# Mutational analysis of a nanobody designed against an Smr domain-containing protein

The starting design is a 123-residue nanobody modelled against a largely helical face of an Smr domain-containing protein from Mycoplasmatota. Every structure and effect described here comes from computational prediction rather than measurement.

Target sequence: MNFDYSFSIDLHGQDTTEATASVLNALFSFEQNRNYEFFDIITGNGSGALKFVVLDLLEKERYNYRFLNQSQSAIRVFKRFKRHFD

Starting design: QLQLQESGPGLVKPSETLSLTCTVSGGSISGGIALWGWIRQPPGKGLEWIGHIIVGQSANYNPSLENRVTISVDTSKNQFSLKLSSVTAADTAVYYCARRGYGSGGGGSFDYRGQGTLVTVSS

Predicted starting complex, target first:
């Protein structure tokens, strides 16, 4: 594969601290590579704690996202709006 | 308020190890989950990410540097550090330590940065 426009991270088995770190690292990588159009977060179907932490972080960081399935165990994250230049 | 300050030698000989420390004040590096990173700007060029660490996790490094770079944390001193081995003149730059926190709205960009320290690699 010579060109990638997306990637995914899988949070299965992580606690909320590990998941927060994983998402922060993924957001950093996402912003460093202009070729990425989106990335996916797999939270699994556990207690909902991982989903809550992920959504709270994405909303506070002002990322657009959508659920990829009805169980809401897969989340697609998109680039934010770019700031207008003066 | 959180402050970051770089310290270390400003002159390093080729082939030696560049070693810098970032001292954090006004907050604890272990008080929440954040990225603690190093970036640099060579003369006349843009900013280059070197790497970062989340306390308690493995460090993440720029692939172009990863065989020469180590970032570590000393929570008891509220410090984190950079070691860059086998330096050449190409490693001359202003080095900044930086933080990226949770909820900053910066999207993966660092939200706090030290004032920077020039490191010159020269015989």
């Amino acid at each position: 594969m010579n060109f990638d426009y997306s990637f995914s991270i899988d949070l299965h088995g992580q606690d909320t601290t590990e998941a927060t770190a994983s998402v922060l690292n993924a957001l950093f990588s996402f912003e460093q590579n202009r070729n990425y159009e989106f990335f996916d977060i797999i939270t699994g179907n556990g207690s909902g704690a991982l989903k809550f932490v992920v959504l709270d972080l994405l909303e506070k960081e002002r990322y657009n996202y959508r659920f990829l399935n009805q169980s809401q165990s897969a989340i697609r994250v998109f680039k934010r709006f770019k700031r207008h230049f003066d | 308020q959180l402050q970051l300050q770089e310290s270390g030698p400003g002159l390093v000989k080729p082939s030696e190890t560049l070693s810098l420390t970032c001292t954090v004040s006004g907050g604890s590096i272990s008080g929440g989950i954040a990225l603690w990173g190093w970036i640099r700007q060579p003369p006349g060029k843009g900013l280059e990410w070197i790497g970062h660490i989340i306390v308690g996790q493995s460090a993440n490094y720029n692939p172009s540097l990863e065989n020469r770079v180590t970032i570590s944390v000393d929570t008891s001193k509220n410090q984190f550090s950079l070691k860059l081995s086998s330096v050449t003149a190409a490693d001359t730059a202003v080095y900044y330590c930086a933080r990226r926190g949770y909820g900053s709205g910066g999207g993966g960009s660092f939200d706090y940065r030290g004032q920077g320290t020039l490191v010159t690699v020269s015989s």

Numbering is sequential along each chain and follows no antibody scheme; residues are the binder's unless assigned to the target. In CDR1, Ile33 rests on target Thr17 and Thr20, and Leu35 on target Leu24 and Phe28. Trp49, His52 and Phe110 also gather around that phenylalanine. In CDR2, Ile54 and Gln57 cover target Ala21, while His52 and Asn60 hydrogen-bond to target Asn25. The glycine-rich CDR3 engages target Glu61 through a salt bridge from Arg100 and backbone hydrogen bonds from Gly103 and Ser104. Each variant is made from, and compared with, the best design so far, called the working design.

(1) The first variant mutates Gly105 to Ala and Gly106 to Tyr in CDR3. Gly105 makes a backbone hydrogen bond to target Arg80, and Gly106 grazes target Glu61 and Arg80. Predicted binding is essentially unchanged, and the starting design stays. Ala105 bonds to target Arg62 instead, while Tyr106 only brushes target Arg83, so the ring seems to add little useful surface.

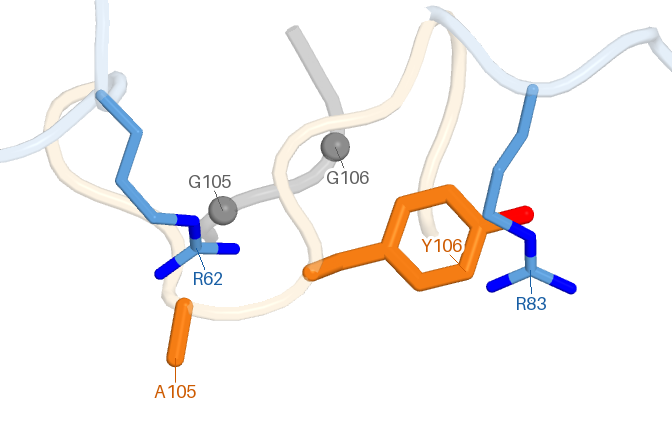
Gly105 to Ala and Gly106 to Tyr near target Arg62 and Arg83, with the old binder laid onto the new pose (old side chains gray, new ones orange, target residues blue). Only one of the repeated predictions is pictured each time, with dashes for its possible hydrogen bonds; some don't hold up in repeat predictions, and the text doesn't count them.

(2) Gly32 to Ser, at a CDR1 position without steady target contact, is paired with Gly105 to Arg, at the backbone link to target Arg80. The variant comes out level in the prediction and is not kept. Ser32 finds no lasting partner, and Arg105 preserves the backbone bond, which probably depends little on the side chain.

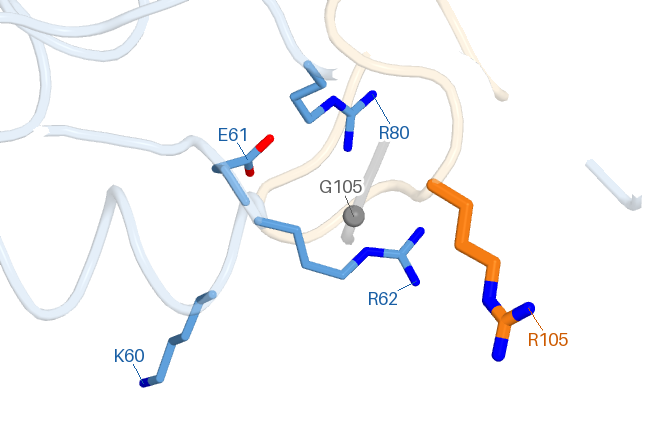
Gly105 to Arg beside target Lys60, Glu61, Arg62 and Arg80.

(3) Ile54 to Ser changes a CDR2 residue lying on target Ala21, and Gly105 to Tyr changes the one bonded to target Arg80. This variant is predicted to bind far worse and is discarded. It has no reliable placement on the target, so its contacts cannot be read. Serine may strip away hydrophobic cover, or tyrosine may crowd the loop.

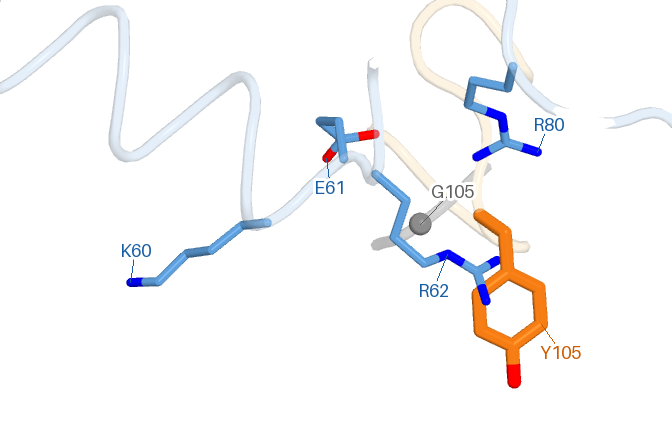
Gly105 to Tyr, laid onto the earlier design's pose, with target Lys60, Glu61, Arg62 and Arg80.

(4) Ile33 to Leu accompanies Gly108 to Val. Ile33 contacts target Thr17 and Thr20, while Gly108 in CDR3 skims target Leu27, Phe28, Glu31 and Tyr63. The prediction hardly moves, and neither mutation is retained. Leu33 keeps only target Thr20, and Val108 settles against target Glu31, so a small loss and a small gain may cancel.

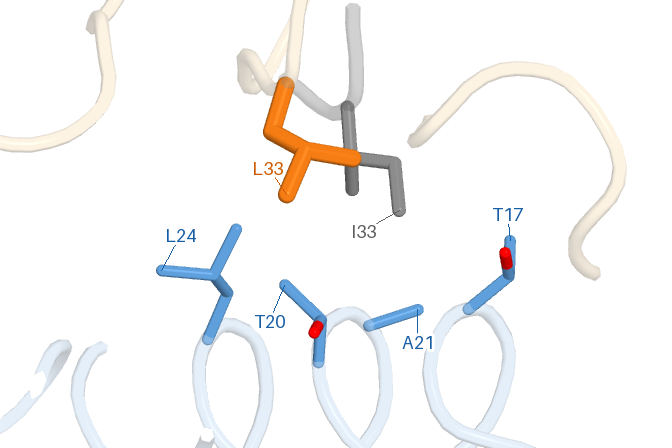
Ile33 to Leu with target Thr17, Thr20, Ala21 and Leu24.

(5) Gly103 to Asp and Phe110 to Tyr alter CDR3 residues that respectively bond to target Glu61 and lie against target Phe28. The pair is predicted to impair binding severely and is dropped. No dependable pose emerges. An aspartate could repel the target glutamate, and a hydroxyl could suit the aromatic cluster poorly, but the two effects cannot be separated.

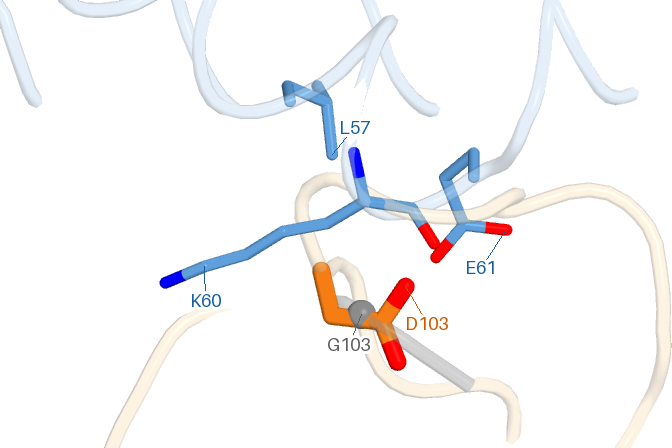
Gly103 to Asp, laid onto the earlier design's pose, with target Leu57, Lys60 and Glu61.

(6) Tyr102 to Val is combined with Gly108 to Arg, both in CDR3. Tyr102 hydrogen-bonds to target Asp56 and lies across target Leu57 and Lys60, whereas Gly108 has only glancing contacts. The variant is predicted to bind better and becomes the working design. Val102 retains just target Leu57, and Arg108 brushes target Asp86. Elsewhere, Ile33 gains target Ala21 and Gly105 loses its bond to target Arg80. A compact hydrophobic residue may fit the helix more easily, or arginine may favor the target's acidic terminus; neither mutation can be credited alone.

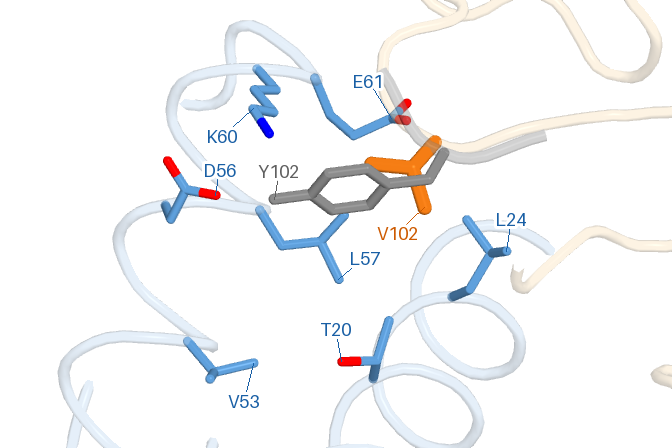
Tyr102 to Val among target residues including Asp56, Leu57, Lys60 and Glu61.

(7) Ile33 to Tyr enlarges the CDR1 side chain that now spans target Thr17, Thr20 and Ala21. It comes out behind in the prediction, so isoleucine stays. Tyr33 holds only target Thr20, and although Ile54 and Val102 reach target Leu24, Ser104 loses its backbone bond to target Glu61. The ring probably fits these small helix residues less well than a branched aliphatic chain.

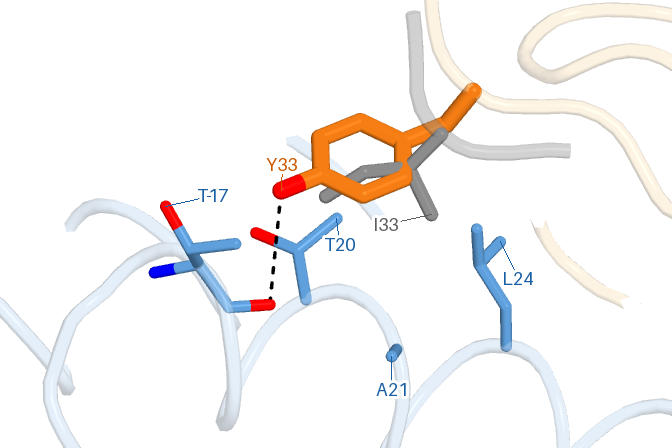
Ile33 to Tyr with target Thr17, Thr20, Ala21 and Leu24.

(8) Gly106 to Glu puts an acid where the loop lightly touches target Glu61, Arg62, Arg80 and Asp86. Binding is predicted to be about the same, and the mutation is not adopted. Glu106 merely grazes target Arg80, forming no salt bridge. Val102 gains target Lys60, perhaps offsetting the loss of contacts from Ile33 to target Ala21 and from Ser104 to target Glu61.

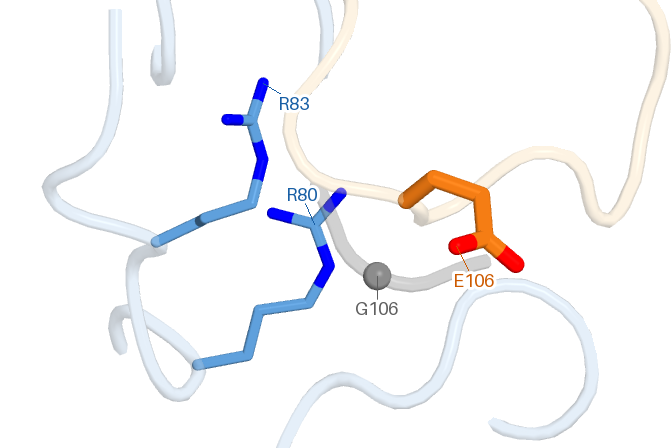
Gly106 to Glu near target Arg80 and Arg83.

(9) Gly106 to Ile places a hydrophobic side chain at the same loosely contacting position. The variant ties with the working design in the prediction, and glycine remains. Ile106 also just brushes target Arg80, and the same Ile33 and Ser104 contacts disappear. Side chains here appear too peripheral for their chemistry to matter much.

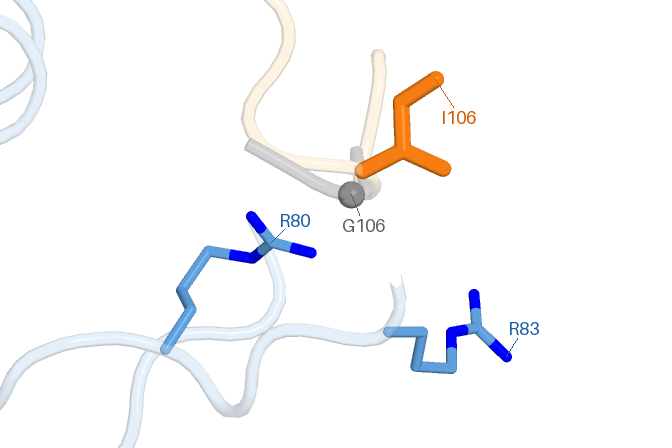
Gly106 to Ile near target Arg80 and Arg83.

(10) Leu35 to Ile reshapes the CDR1 contact with target Leu24 and Phe28, while Val102 to Tyr restores the original residue over target Leu57. Together they are predicted to impair binding and are set aside. Ile35 keeps both partners and Tyr102 adds target Thr20, but without its former hydrogen bond. Among other shifts, Ile33 leaves target Thr17, and Trp49 moves from target Phe28 to Gln32. Either the altered branching or the larger ring could be unsettling the neighboring packing.

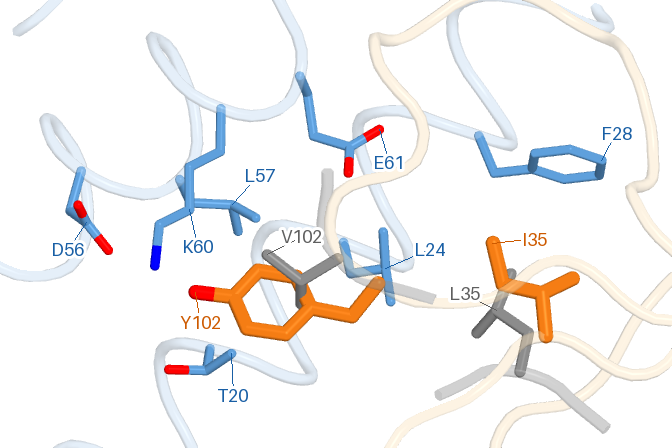
Val102 to Tyr and Leu35 to Ile with target residues including Thr20, Leu24, Phe28 and Leu57.

(11) His52 to Trp enlarges the CDR2 residue that hydrogen-bonds to target Asn25 and touches target Phe28. The variant is predicted to bind worse, and histidine is retained. Trp52 preserves both interactions and extends to target Ser29 and Gln32. However, Phe110 gives way to Arg100 on target Phe28, and Ser104 loses its bond to target Glu61 as Gly105 regains target Arg80. The indole seems to gain its contacts at the expense of CDR3's fit.

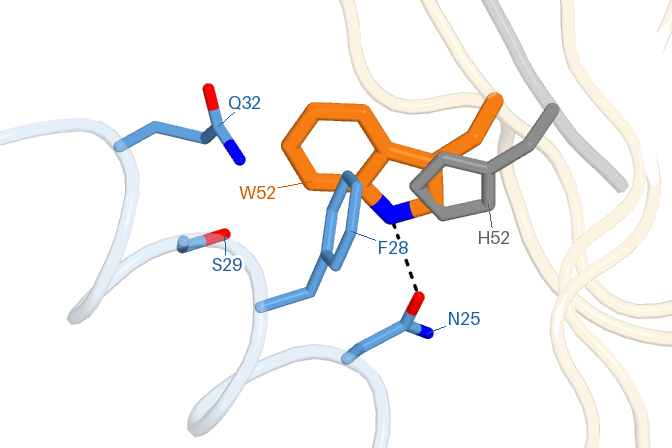
His52 to Trp with target Asn25, Phe28, Ser29 and Gln32.

(12) Gly107 to Arg changes a CDR3 residue in faint contact with target Glu31, Arg80 and Asp86. This single mutation is predicted to improve binding and enters the working design. Arg107 forms a backbone-to-backbone hydrogen bond with target His84. In the framework, Leu47 now meets target Phe85 and Asp86, and Trp49 meets target Phe85, although Ile33 in CDR1 loses target Ala21. Replacing a flexible glycine may favor a loop shape that holds the target's C-terminal tail against the framework, so charge need not be the cause.

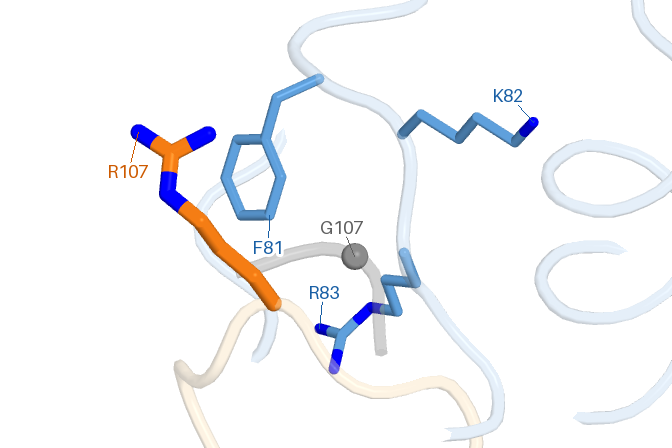
Gly107 to Arg near target Phe81, Lys82 and Arg83, with the old binder laid onto the new pose.

(13) Ser104 to Leu and Arg108 to Gly alter two residues now facing that tail: Ser104 hydrogen-bonds to target Arg83, and Arg108 lies against target Asp86. The variant falls behind in the prediction and is not kept. Leu104 only skims target Lys60 and Glu61, and Gly108 target Glu31. Asn60 regains target Asn25, while Ile33 loses target Thr17. Losing either tail contact could explain the decline.

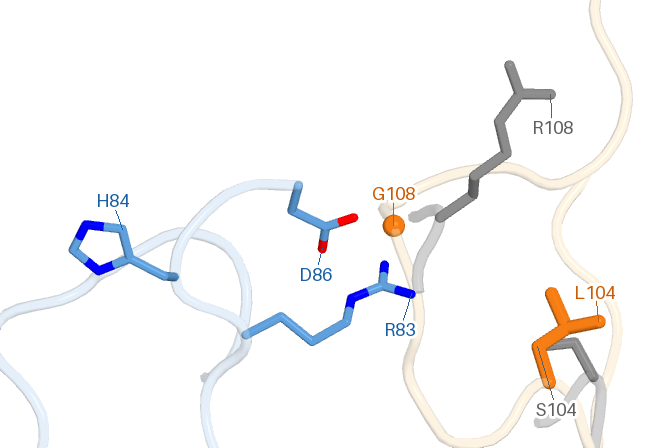
Arg108 to Gly and Ser104 to Leu with target Arg83, His84 and Asp86.

(14) Ile54 to Leu, over target Ala21, is paired with Arg107 to Met, at the backbone link to target His84. Predicted binding is far worse, and the working design stands. The pose is too uncertain for contacts to explain why. Both variants replacing Ile54 have fared very poorly, hinting that its shape matters, but each carries a second mutation.

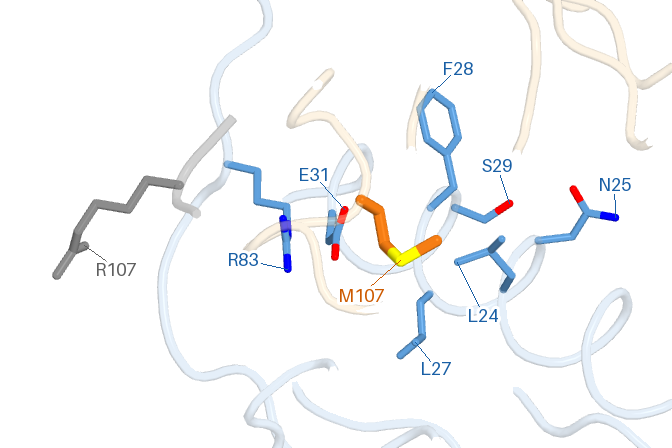
Arg107 to Met, laid onto the earlier design's pose, with target residues including Phe28, Glu31 and Arg83.

(15) Gly101 to Ser and Ser109 to Arg both fall in CDR3. Gly101 grazes target Glu61; Ser109 hydrogen-bonds to target Gln32, pairs backbones with target His84 and touches target Phe85. The variant is predicted to bind worse and is dropped. Ser101 adds no contact. Arg109 lies along target Phe28, Glu31 and Gln32, hydrogen-bonding to the latter two, but releases the tail. Those helix contacts may not repay the loss, though Ser101 could also constrain the loop.

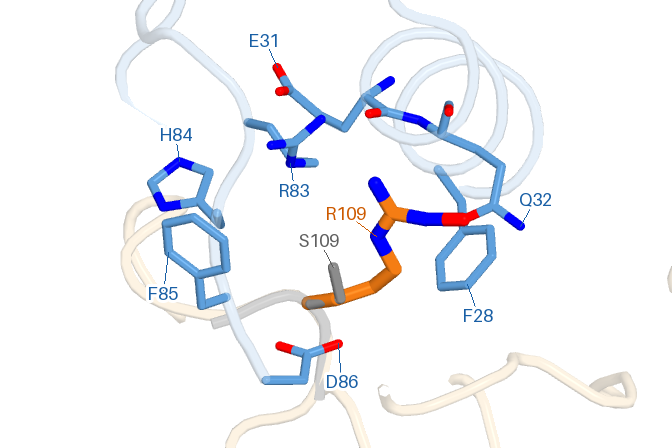
Ser109 to Arg with target residues including Phe28, Glu31, Gln32, His84 and Phe85.

(16) Gln57 to Tyr changes a CDR2 residue on target Ala21, and Ser109 to Leu changes the one bridging target Gln32, His84 and Phe85. The pair comes out ahead in the prediction and is carried forward. Tyr57 covers target Glu18 as well as Ala21. Leu109 gives up the bond to target Gln32 but keeps the backbone pairing, nestling among target Glu31, Arg83, His84 and Phe85. Ile33 regains target Ala21 and Trp49 gains target Gln32, while Arg100 loses a salt bridge with target Glu31. Broader packing at either mutated site could account for the gain.

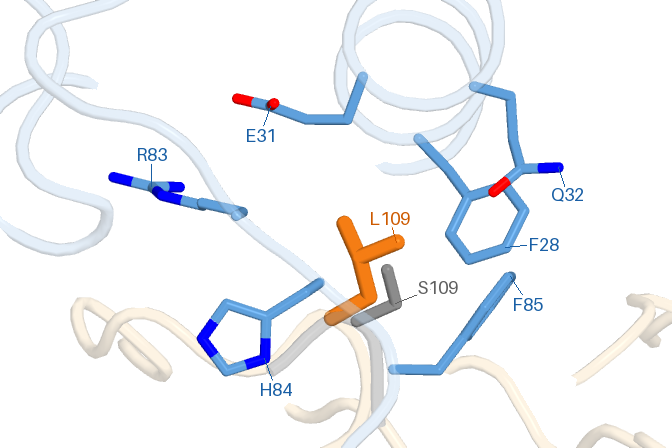
Ser109 to Leu with target Phe28, Glu31, Gln32, Arg83, His84 and Phe85.

Variant 16 is the best design overall and is predicted to bind far better than the start. It carries Gln57 to Tyr, Tyr102 to Val, Gly107 to Arg, Gly108 to Arg and Ser109 to Leu. Its interface is modelled with confidence, although Arg100 lies close to the like-charged target Arg83.

Final design: QLQLQESGPGLVKPSETLSLTCTVSGGSISGGIALWGWIRQPPGKGLEWIGHIIVGYSANYNPSLENRVTISVDTSKNQFSLKLSSVTAADTAVYYCARRGVGSGGRRLFDYRGQGTLVTVSS

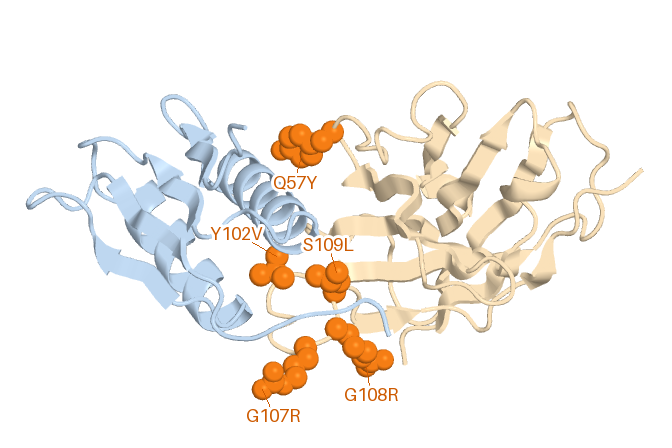
The whole final complex, with the target pale blue, the binder pale orange and side chains that differ from the start as orange spheres.

The predictions favor a binder that holds both the target's helices and its C-terminal tail. On the helices, they favor aliphatic residues at 33, 35 and 54, with Trp49, His52 and Phe110 around target Phe28 and the histidine bonded to target Asn25. Target Glu61 is served by Arg100 and the backbone at 103 and 104. Along the tail, they favor backbone pairing from 107 and 109 to target His84, with Ile39, Leu47, Trp49 and Phe110 forming a hydrophobic seat for target Phe85. Arg107 is the only gain shown in isolation; compact Val102 with basic Arg108, and aromatic Tyr57 with hydrophobic Leu109, are supported as pairs.

The predictions disfavor bulkier aromatics at 33 and 52 and changes that release the tail, while the substitutions tried at 105 and 106 bring no gain. On the less certain evidence of paired mutations, they also argue against replacing Ile54 or placing an acid beside target Glu61.